# Nanobody mutants against a DUF1488 domain-containing protein from Sphingobium phenoxybenzoativorans

Target sequence: MGRIKLTFDWANARAKDGALWIDCHDGSNIVAKISQDTMNAAIKGASSDLIDHERGRRQWLETAIRRRYIATRASGGATKRRPDHVEVLIVGKEDFA

Starting nanobody, numbered sequentially along the chain: QVQLVESGGGLVQAEGSLRLSCLVSGDYVFGFYMGWYRQAPGKQREFVARINSYGETKYADSVRGRFTISKDNSKKTLYLQMGSLQPEDTAVYYCRLSGLSDYWGQGTQVTVSS

Structure prediction before any mutation:
């Protein structure tokens, strides 16, 4: 019941500047950024059964983004802001299990 | 934008060999797996082989033992080594990259004569 309500807008997921950008919402607008290098490193630890289907791939990415979201809130942390004042979550390899 | 360009198709005699290549390019290129599909005239496109990011492979029964899929990440190239070719292998062969979306090449023709 203490779970974070973070929703994802996969329809607007896009590749730009060497990264995947995924729009998220927790009542405010957030964007998650996952670099190609991070994705390439993280995929080595992913279960093939999980990532064979679109739902599993989305769940895998969402889990990592949620971990970054929680880690950022726990540290009281700064996030990188885009010029439009949307919070940016920079997801790293450590955010993948 | 991701682009896939196949090459290496052509005319070959039965029992011959060909190697297909698929060059992947784009600003952000990531896929959970890559694969080859083929479509003979009047038939539906069918699975041939795939390789995931771990190097695990899967093959259609009709090509197992004769075809080998591989990739070279440094060259961003997927390969299909086709051996012991038979006339029923005649088809247009398509490269596929499965990421958040699916990307397909334009295809390369393979024709196997008896």
């Amino acid at each position: 019941m203490g779970r974070i309500k973070l929703t994802f807008d996969w329809a607007n997921a896009r590749a730009k500047d060497g990264a995947l950008w995924i729009d998220c919402h927790d009542g405010s607008n957030i964007v998650a950024k996952i670099s190609q290098d991070t994705m390439n490193a993280a995929i080595k630890g992913a279960s093939s059964d999980l990532i064979d289907h679109e739902r599993g791939r989305r769940q895998w990415l969402e889990t990592a983004i949620r971990r970054r979201y929680i880690a950022t809130r726990a540290s009281g942390g700064a996030t990188k802001r885009r010029p439009d004042h949307v919070e940016v979550l920079i997801v790293g390899k450590e955010d993948f299990a | 934008q991701v682009q896939l360009v196949e090459s290496g198709g052509g005319l070959v005699q039965a029992e011959g060999s060909l190697r297909l290549s698929c060059l992947v390019s784009g600003d952000y290129v990531f896929g959970f797996y890559m694969g080859w599909y083929r479509q003979a005239p009047g038939k539906q496109r069918e699975f041939v082989a795939r390789i995931n990011s771990y190097g695990e492979t899967k093959y259609a029964d009709s090509v197992r033992g004769r075809f080998t899929i591989s990739k070279d990440n440094s060259k961003k190239t997927l390969y299909l080594q086709m051996g012991s070719l038979q006339p029923e292998d005649t088809a247009v062969y398509y490269c596929r990259l499965s990421g958040l979306s699916d990307y397909w090449g334009q295809g390369t023709q393979v024709t196997v004569s008896s």

All structures and binding outcomes here are computed predictions, and none has been measured in an experiment.

1. V29Q leaves the predicted hold on the target about as it is in the starting design, which remains the reference. In the binder's CDR1, Val29 has no steady contact, and Gln29 only grazes target Ala15 and Lys16. Binder Phe30 gains target Ala15 while binder Phe32 loses target Ile51, which may amount to an even trade.

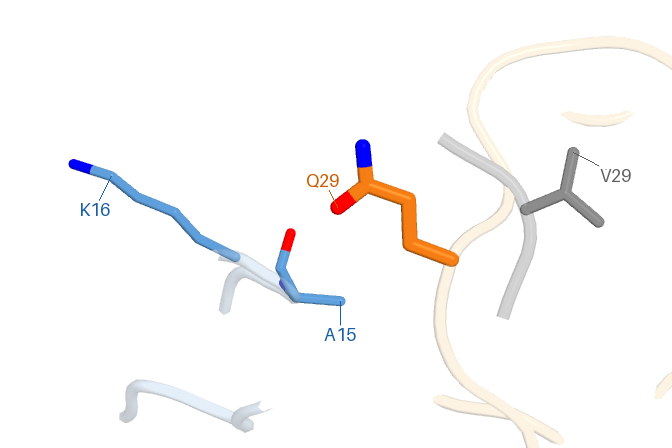
V29Q near target Ala15 and Lys16; in all close-ups the old side chain is gray, the new one orange and target residues blue. Dashes in these pictures mark polar contacts in a single prediction; the text counts only contacts that most of the models share.

2. The D27S, F32Y mutant is predicted to be a poorer binder and is dropped. In the reference CDR1, Asp27 has no steady contact, while Phe32 sits against target Ile43, Ile51, Arg57 and Trp60. The mutant cannot be placed reliably on the target. A hydroxyl may be unwelcome in this largely nonpolar site, but the two mutations are not separated.

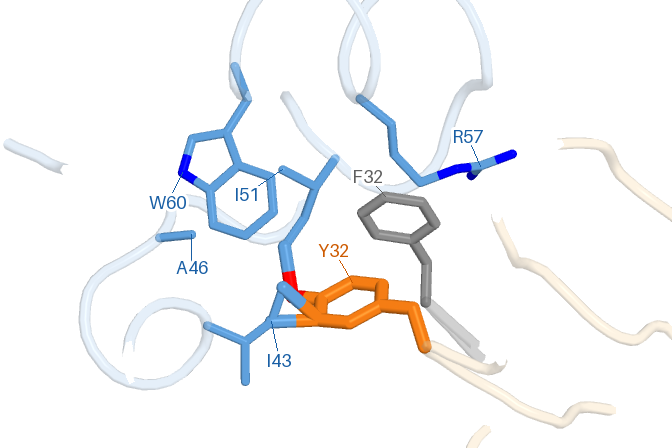
F32Y with target Ile43, Ile51, Arg57 and Trp60.

3. With F32W and Y33E in place, the target is predicted to be engaged worse than by the reference, and neither is kept. Again no dependable pose emerges. Tryptophan may be too bulky for the site of binder Phe32, and glutamate puts a negative charge where binder Tyr33 brushes target Asp52. Either could be responsible.

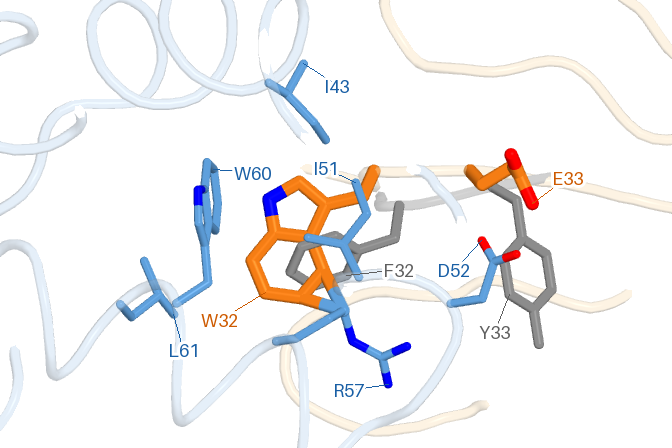
F32W and Y33E with target Ile43, Ile51, Asp52 and Trp60.

4. Y28T leaves the modelled grip about the same, and the reference stands. The CDR1 ring of Tyr28 lies against target Ala15, Gly18 and Gln36, whereas the smaller threonine just reaches Ala15. Binder Asp102 also comes close to the like charge of target Glu54. In this background the ring appears dispensable.

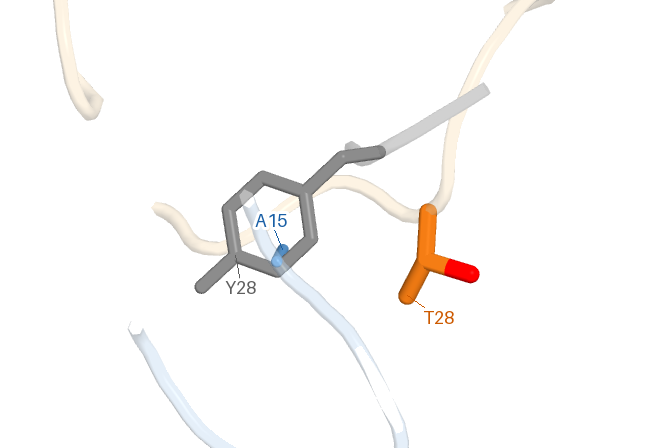
Y28T near target Ala15.

5. The Y33F, E56Q mutant is a better binder in the prediction and becomes the reference. In CDR1, Phe33 rests against target Asp52, which Tyr33 only brushes. In CDR2, Glu56 has no steady contact, but the neutral Gln56 lies against target Lys44 and hydrogen-bonds to its backbone. The glutamine amide can donate a hydrogen bond, which a carboxylate cannot. Both positions gain contact, so neither can take sole credit.

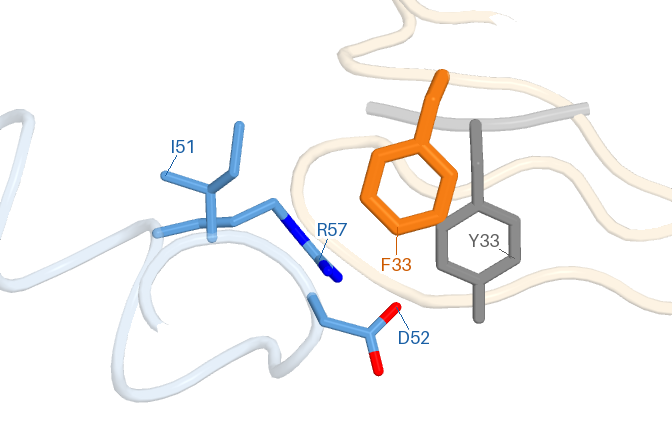
Y33F with target Ile51, Asp52 and Arg57.

6. With S101T, predicted engagement is worse than in the reference, so Ser101 stays. Either residue at this CDR3 position only skims target Glu54 and Arg57. Elsewhere, binder Phe30 trades target Leu20 for Ile43, binder Phe32 loses target Leu61, and binder Arg50 loses its hydrogen bond to target Ser48. The branched side chain may shift the fit, and new contacts from binder Tyr28 and Val29 apparently do not compensate.

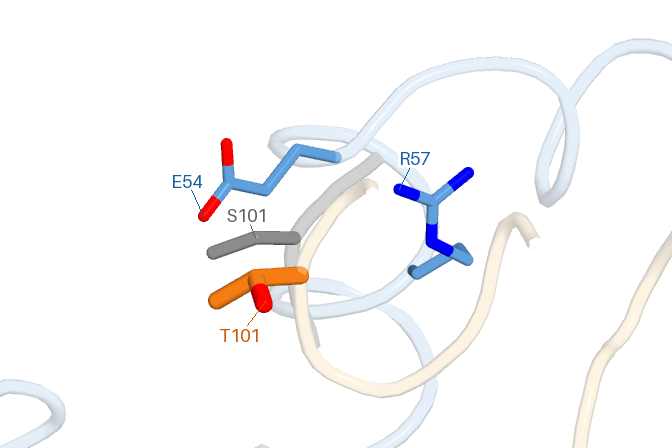
S101T beside target Glu54 and Arg57.

7. Y54Q loosens the predicted hold and is not kept. Tyr54 in CDR2 both leans on target Lys44 and hydrogen-bonds to it, while glutamine keeps only the packing. Binder Gln56 also loses Lys44, and binder Arg96 loses its salt bridge to target Asp52. The tyrosine may therefore steady more than its own contact.

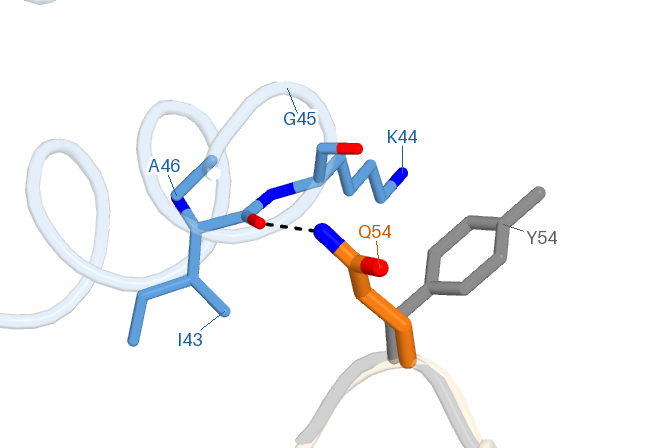
Y54Q with target Ile43, Lys44, Gly45 and Ala46.

8. The G31V mutant is predicted to be a far better binder and takes over as the reference. Gly31 in CDR1 hardly meets target Gln36, whereas Val31 hydrogen-bonds to it through the binder backbone. Neighboring Phe30 now also reaches target Ile34. Since the new bond does not use the side chain, valine probably helps by restricting a flexible loop to a shape that suits the target.

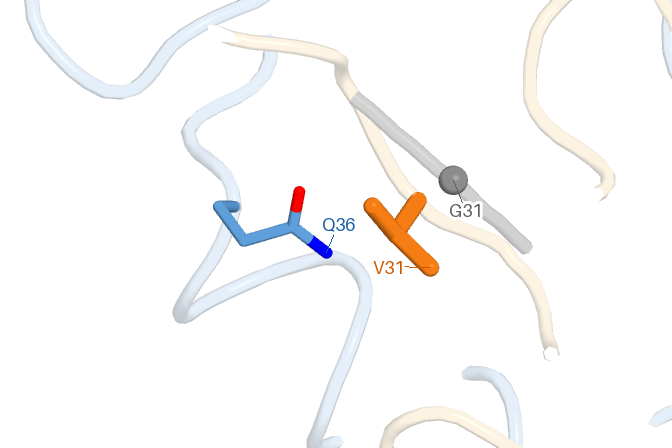
G31V beside target Gln36.

9. With Y28G, the target is engaged less well in the model, and the mutation is dropped. Binder Tyr28 here covers target Ala15 and Gly18 and hydrogen-bonds to Gln36, while glycine retains only a faint touch on Ala15. Binder Arg96 also loses its salt bridge and hydrogen bond to target Asp52. As threonine is tolerated in the starting design, the cost may reflect the changed background or the flexibility of glycine.

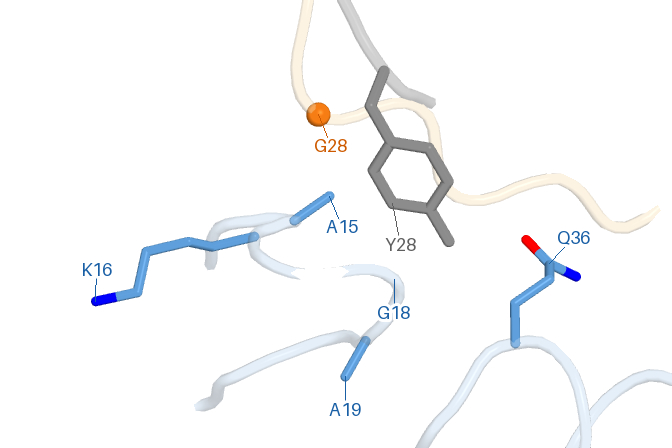
Y28G with target Ala15, Gly18 and Gln36.

10. L100A weakens the predicted grip, so the leucine stays. Leu100 in CDR3 rests on target Trp10 and Leu20, and alanine reaches only Trp10. The backbone of Ala100 and binder Ser101 gain hydrogen bonds to target Arg58, while binder Gln56 loses its bond to target Lys44. The new polar contacts seem a poor substitute for filling this hydrophobic patch.

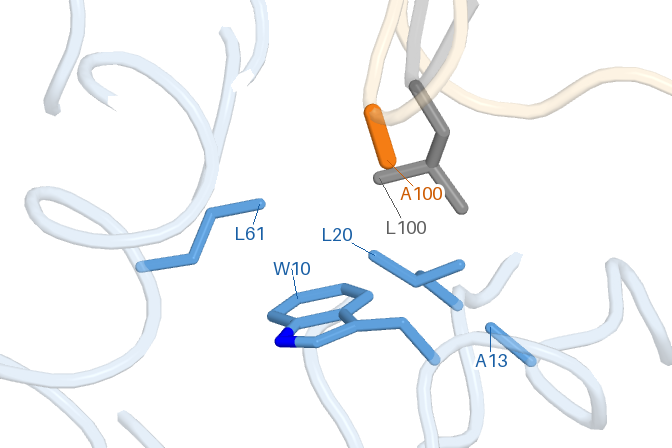
L100A with target Trp10, Ala13, Leu20 and Leu61.

11. The Y28S, N52I mutant is predicted to be a weaker binder and is set aside. Binder Ser28 barely reaches target Ala15, giving up the tyrosine's contacts with Gly18 and Gln36. In CDR2, Ile52 sits on target Ile43 as Asn52 does, and Tyr54 joins it there. However, binder Tyr54 and Gln56 lose their hydrogen bonds to target Lys44, and binder Arg50 loses its salt bridge to target Asp52. Either mutation could contribute.

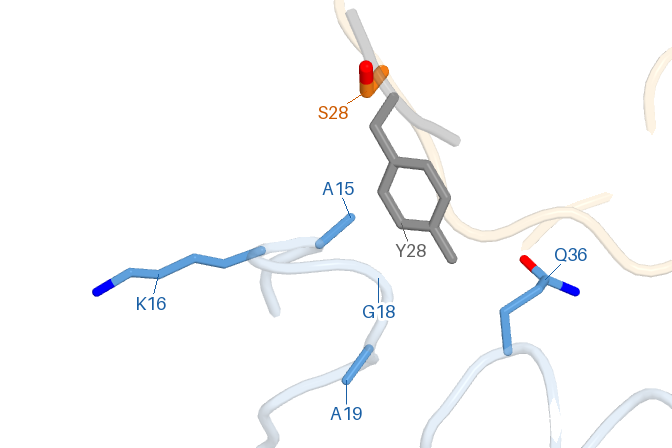
Y28S with target Ala15, Gly18 and Gln36.

12. With Y54M, computed engagement falls below that of the reference, which is retained. Binder Tyr54 lies on target Asn40 and Lys44 and hydrogen-bonds to the lysine. Methionine keeps Asn40 but exchanges Lys44 for Ile43. Binder Gln56 again loses its bond to Lys44, and binder Tyr28 loses target Gly18 and Gln36. With both glutamine and methionine falling short, the position seems to need a rigid ring bearing a hydroxyl.

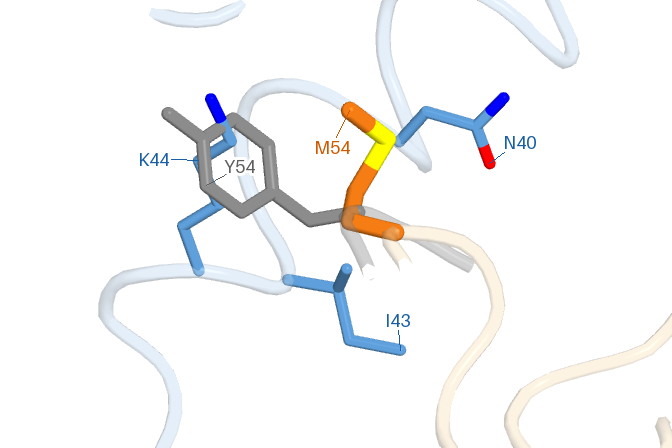
Y54M with target Asn40, Ile43 and Lys44.

13. G99R tightens the predicted hold and is carried into the reference. Glycine and arginine at this CDR3 position make the same backbone hydrogen bond to target Arg57. The differences lie in CDR1, where Val29 settles on target Ala15, the Phe30 backbone bonds to target Gln36, and Tyr28 gives up Ala15, Gly18 and Gln36. Replacing glycine may stiffen CDR3, but the contacts show no direct role for the arginine side chain.

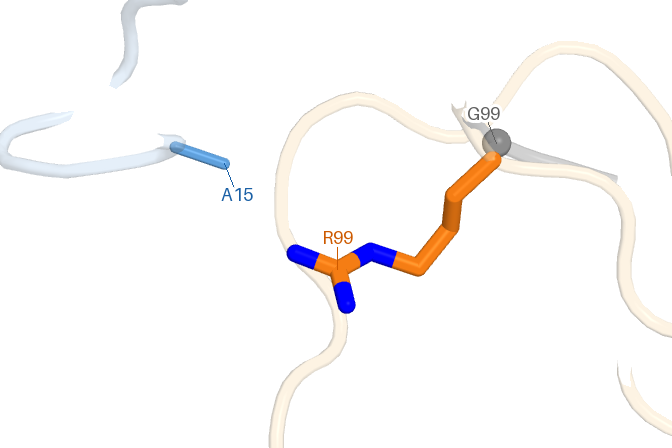
G99R, shown with target Ala15.

14. The F32E mutant is a far poorer binder in the prediction and is discarded. Binder Phe32 nestles among target Met39, Ile43, Arg57, Trp60 and Leu61. Glutamate keeps Met39 and forms a salt bridge with Arg57 but loses the rest. Binder Phe30 shifts from target Ile34 and its Gln36 bond toward Ala15, Gly18 and Ala19, and binder Val29 loses Ala15. A salt bridge apparently cannot repay the loss of an aromatic anchor in a hydrophobic pocket.

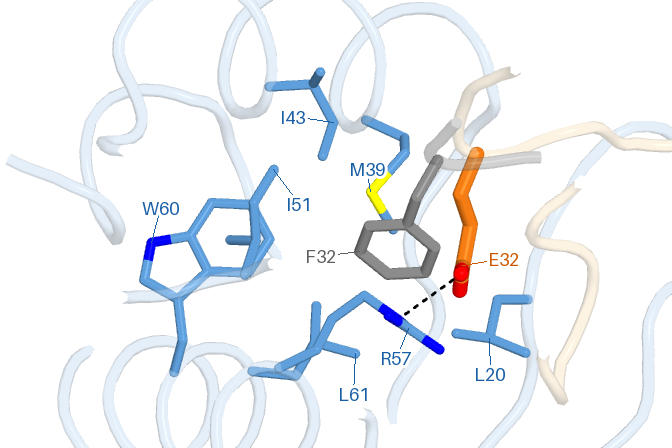
F32E with target Met39, Ile43, Arg57, Trp60 and Leu61.

15. With F33Y and R99T, the target is predicted to be engaged worse, and neither is adopted. Binder Phe33 contacts target Ile51 and Asp52, but tyrosine keeps only Ile51. Binder Thr99 preserves the backbone bond to target Arg57. The backbone bonds from binder Phe30 to target Gln36 and from binder Asp102 to target Glu54 disappear. The result fits a preference for phenylalanine at position 33, without isolating it.

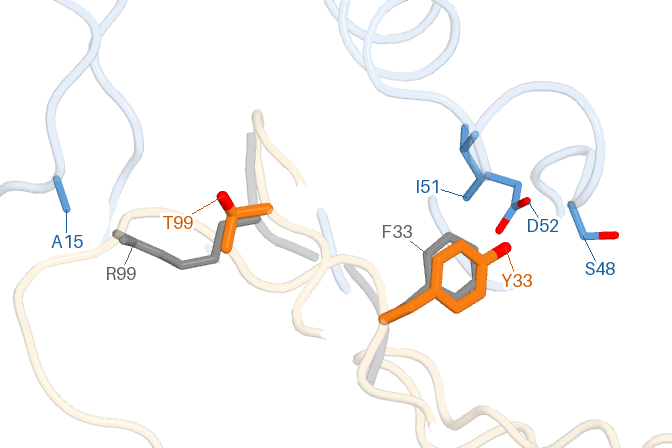
F33Y and R99T with target Ala15, Ser48, Ile51 and Asp52.

16. V29L with S98A strengthens the predicted hold, giving a new reference. In CDR1, Leu29 lies on target Ala15 as valine does, and in CDR3, Ala98 grazes target Arg57 as serine does. Binder Lys58 loses a salt bridge to target Asp49. The contacts do not explain the gain or show which mutation supplies it.

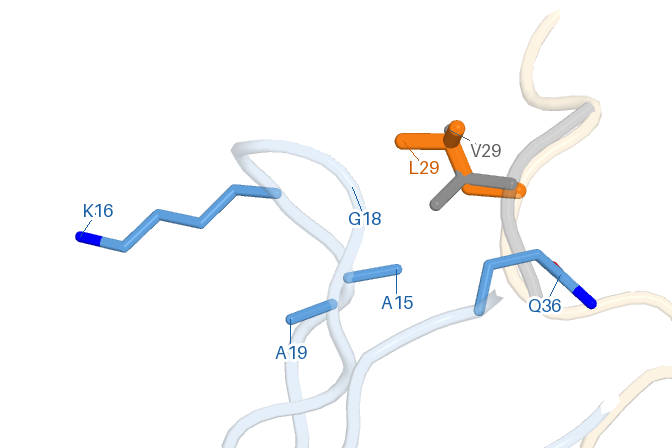
V29L with target Ala15, Lys16 and Gly18.

17. The L29P, L100I mutant is predicted to be a weaker binder, and the reference is unchanged. Binder Pro29 still meets target Ala15, and binder Ile100 still meets target Trp10 and Leu20, so the contacts offer no explanation. Proline may strain CDR1, or the branching of isoleucine may fit less well.

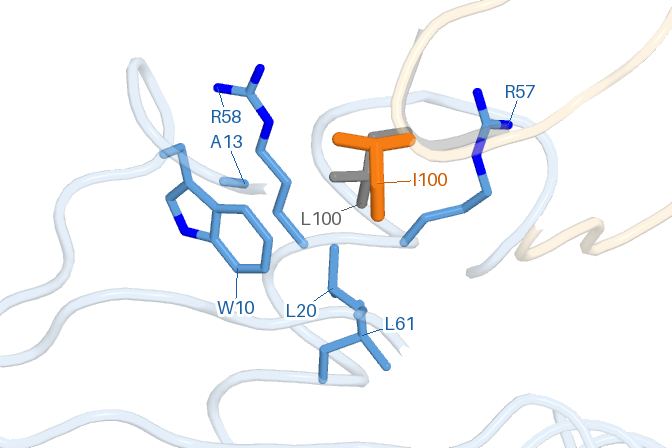
L100I with target Trp10, Ala13, Leu20 and Leu61.

The best design overall is mutant 16, which carries V29L, G31V, Y33F, E56Q, S98A and G99R. It has a confidently modelled interface and is predicted to bind far better than the starting nanobody.

Final sequence: QVQLVESGGGLVQAEGSLRLSCLVSGDYLFVFFMGWYRQAPGKQREFVARINSYGQTKYADSVRGRFTISKDNSKKTLYLQMGSLQPEDTAVYYCRLARLSDYWGQGTQVTVSS

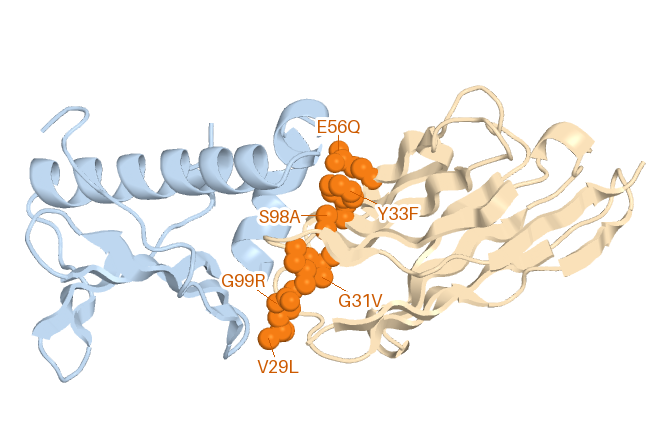
The final complex, with the target pale blue, the binder pale orange and side chains that differ from the start as orange spheres.

The predictions favor a hydrophobic core on this target. Binder Phe32 fills the pocket around target Met39, Ile43, Trp60 and Leu61, binder Phe30 covers target Leu20, Ile34 and Met39, and binder Leu100 rests on target Trp10 and Leu20. Valine is favored over glycine at binder position 31, where the CDR1 backbone bonds to target Gln36, and arginine over glycine at 99, where the CDR3 backbone bonds to target Arg57. Around this core, the favored design sets Tyr54 and Gln56 against target Lys44, and Phe33 and Arg96 against target Asp52. Support for Phe33, Gln56, Leu29 and Ala98 comes only from paired mutations.

The changes to avoid, by these predictions, are above all a negative charge at binder position 32, then glutamine or methionine at 54, alanine at 100, threonine at 101, and glycine at 28 while the tyrosine there engages the target. New polar contacts are not expected to make up for lost hydrophobic packing.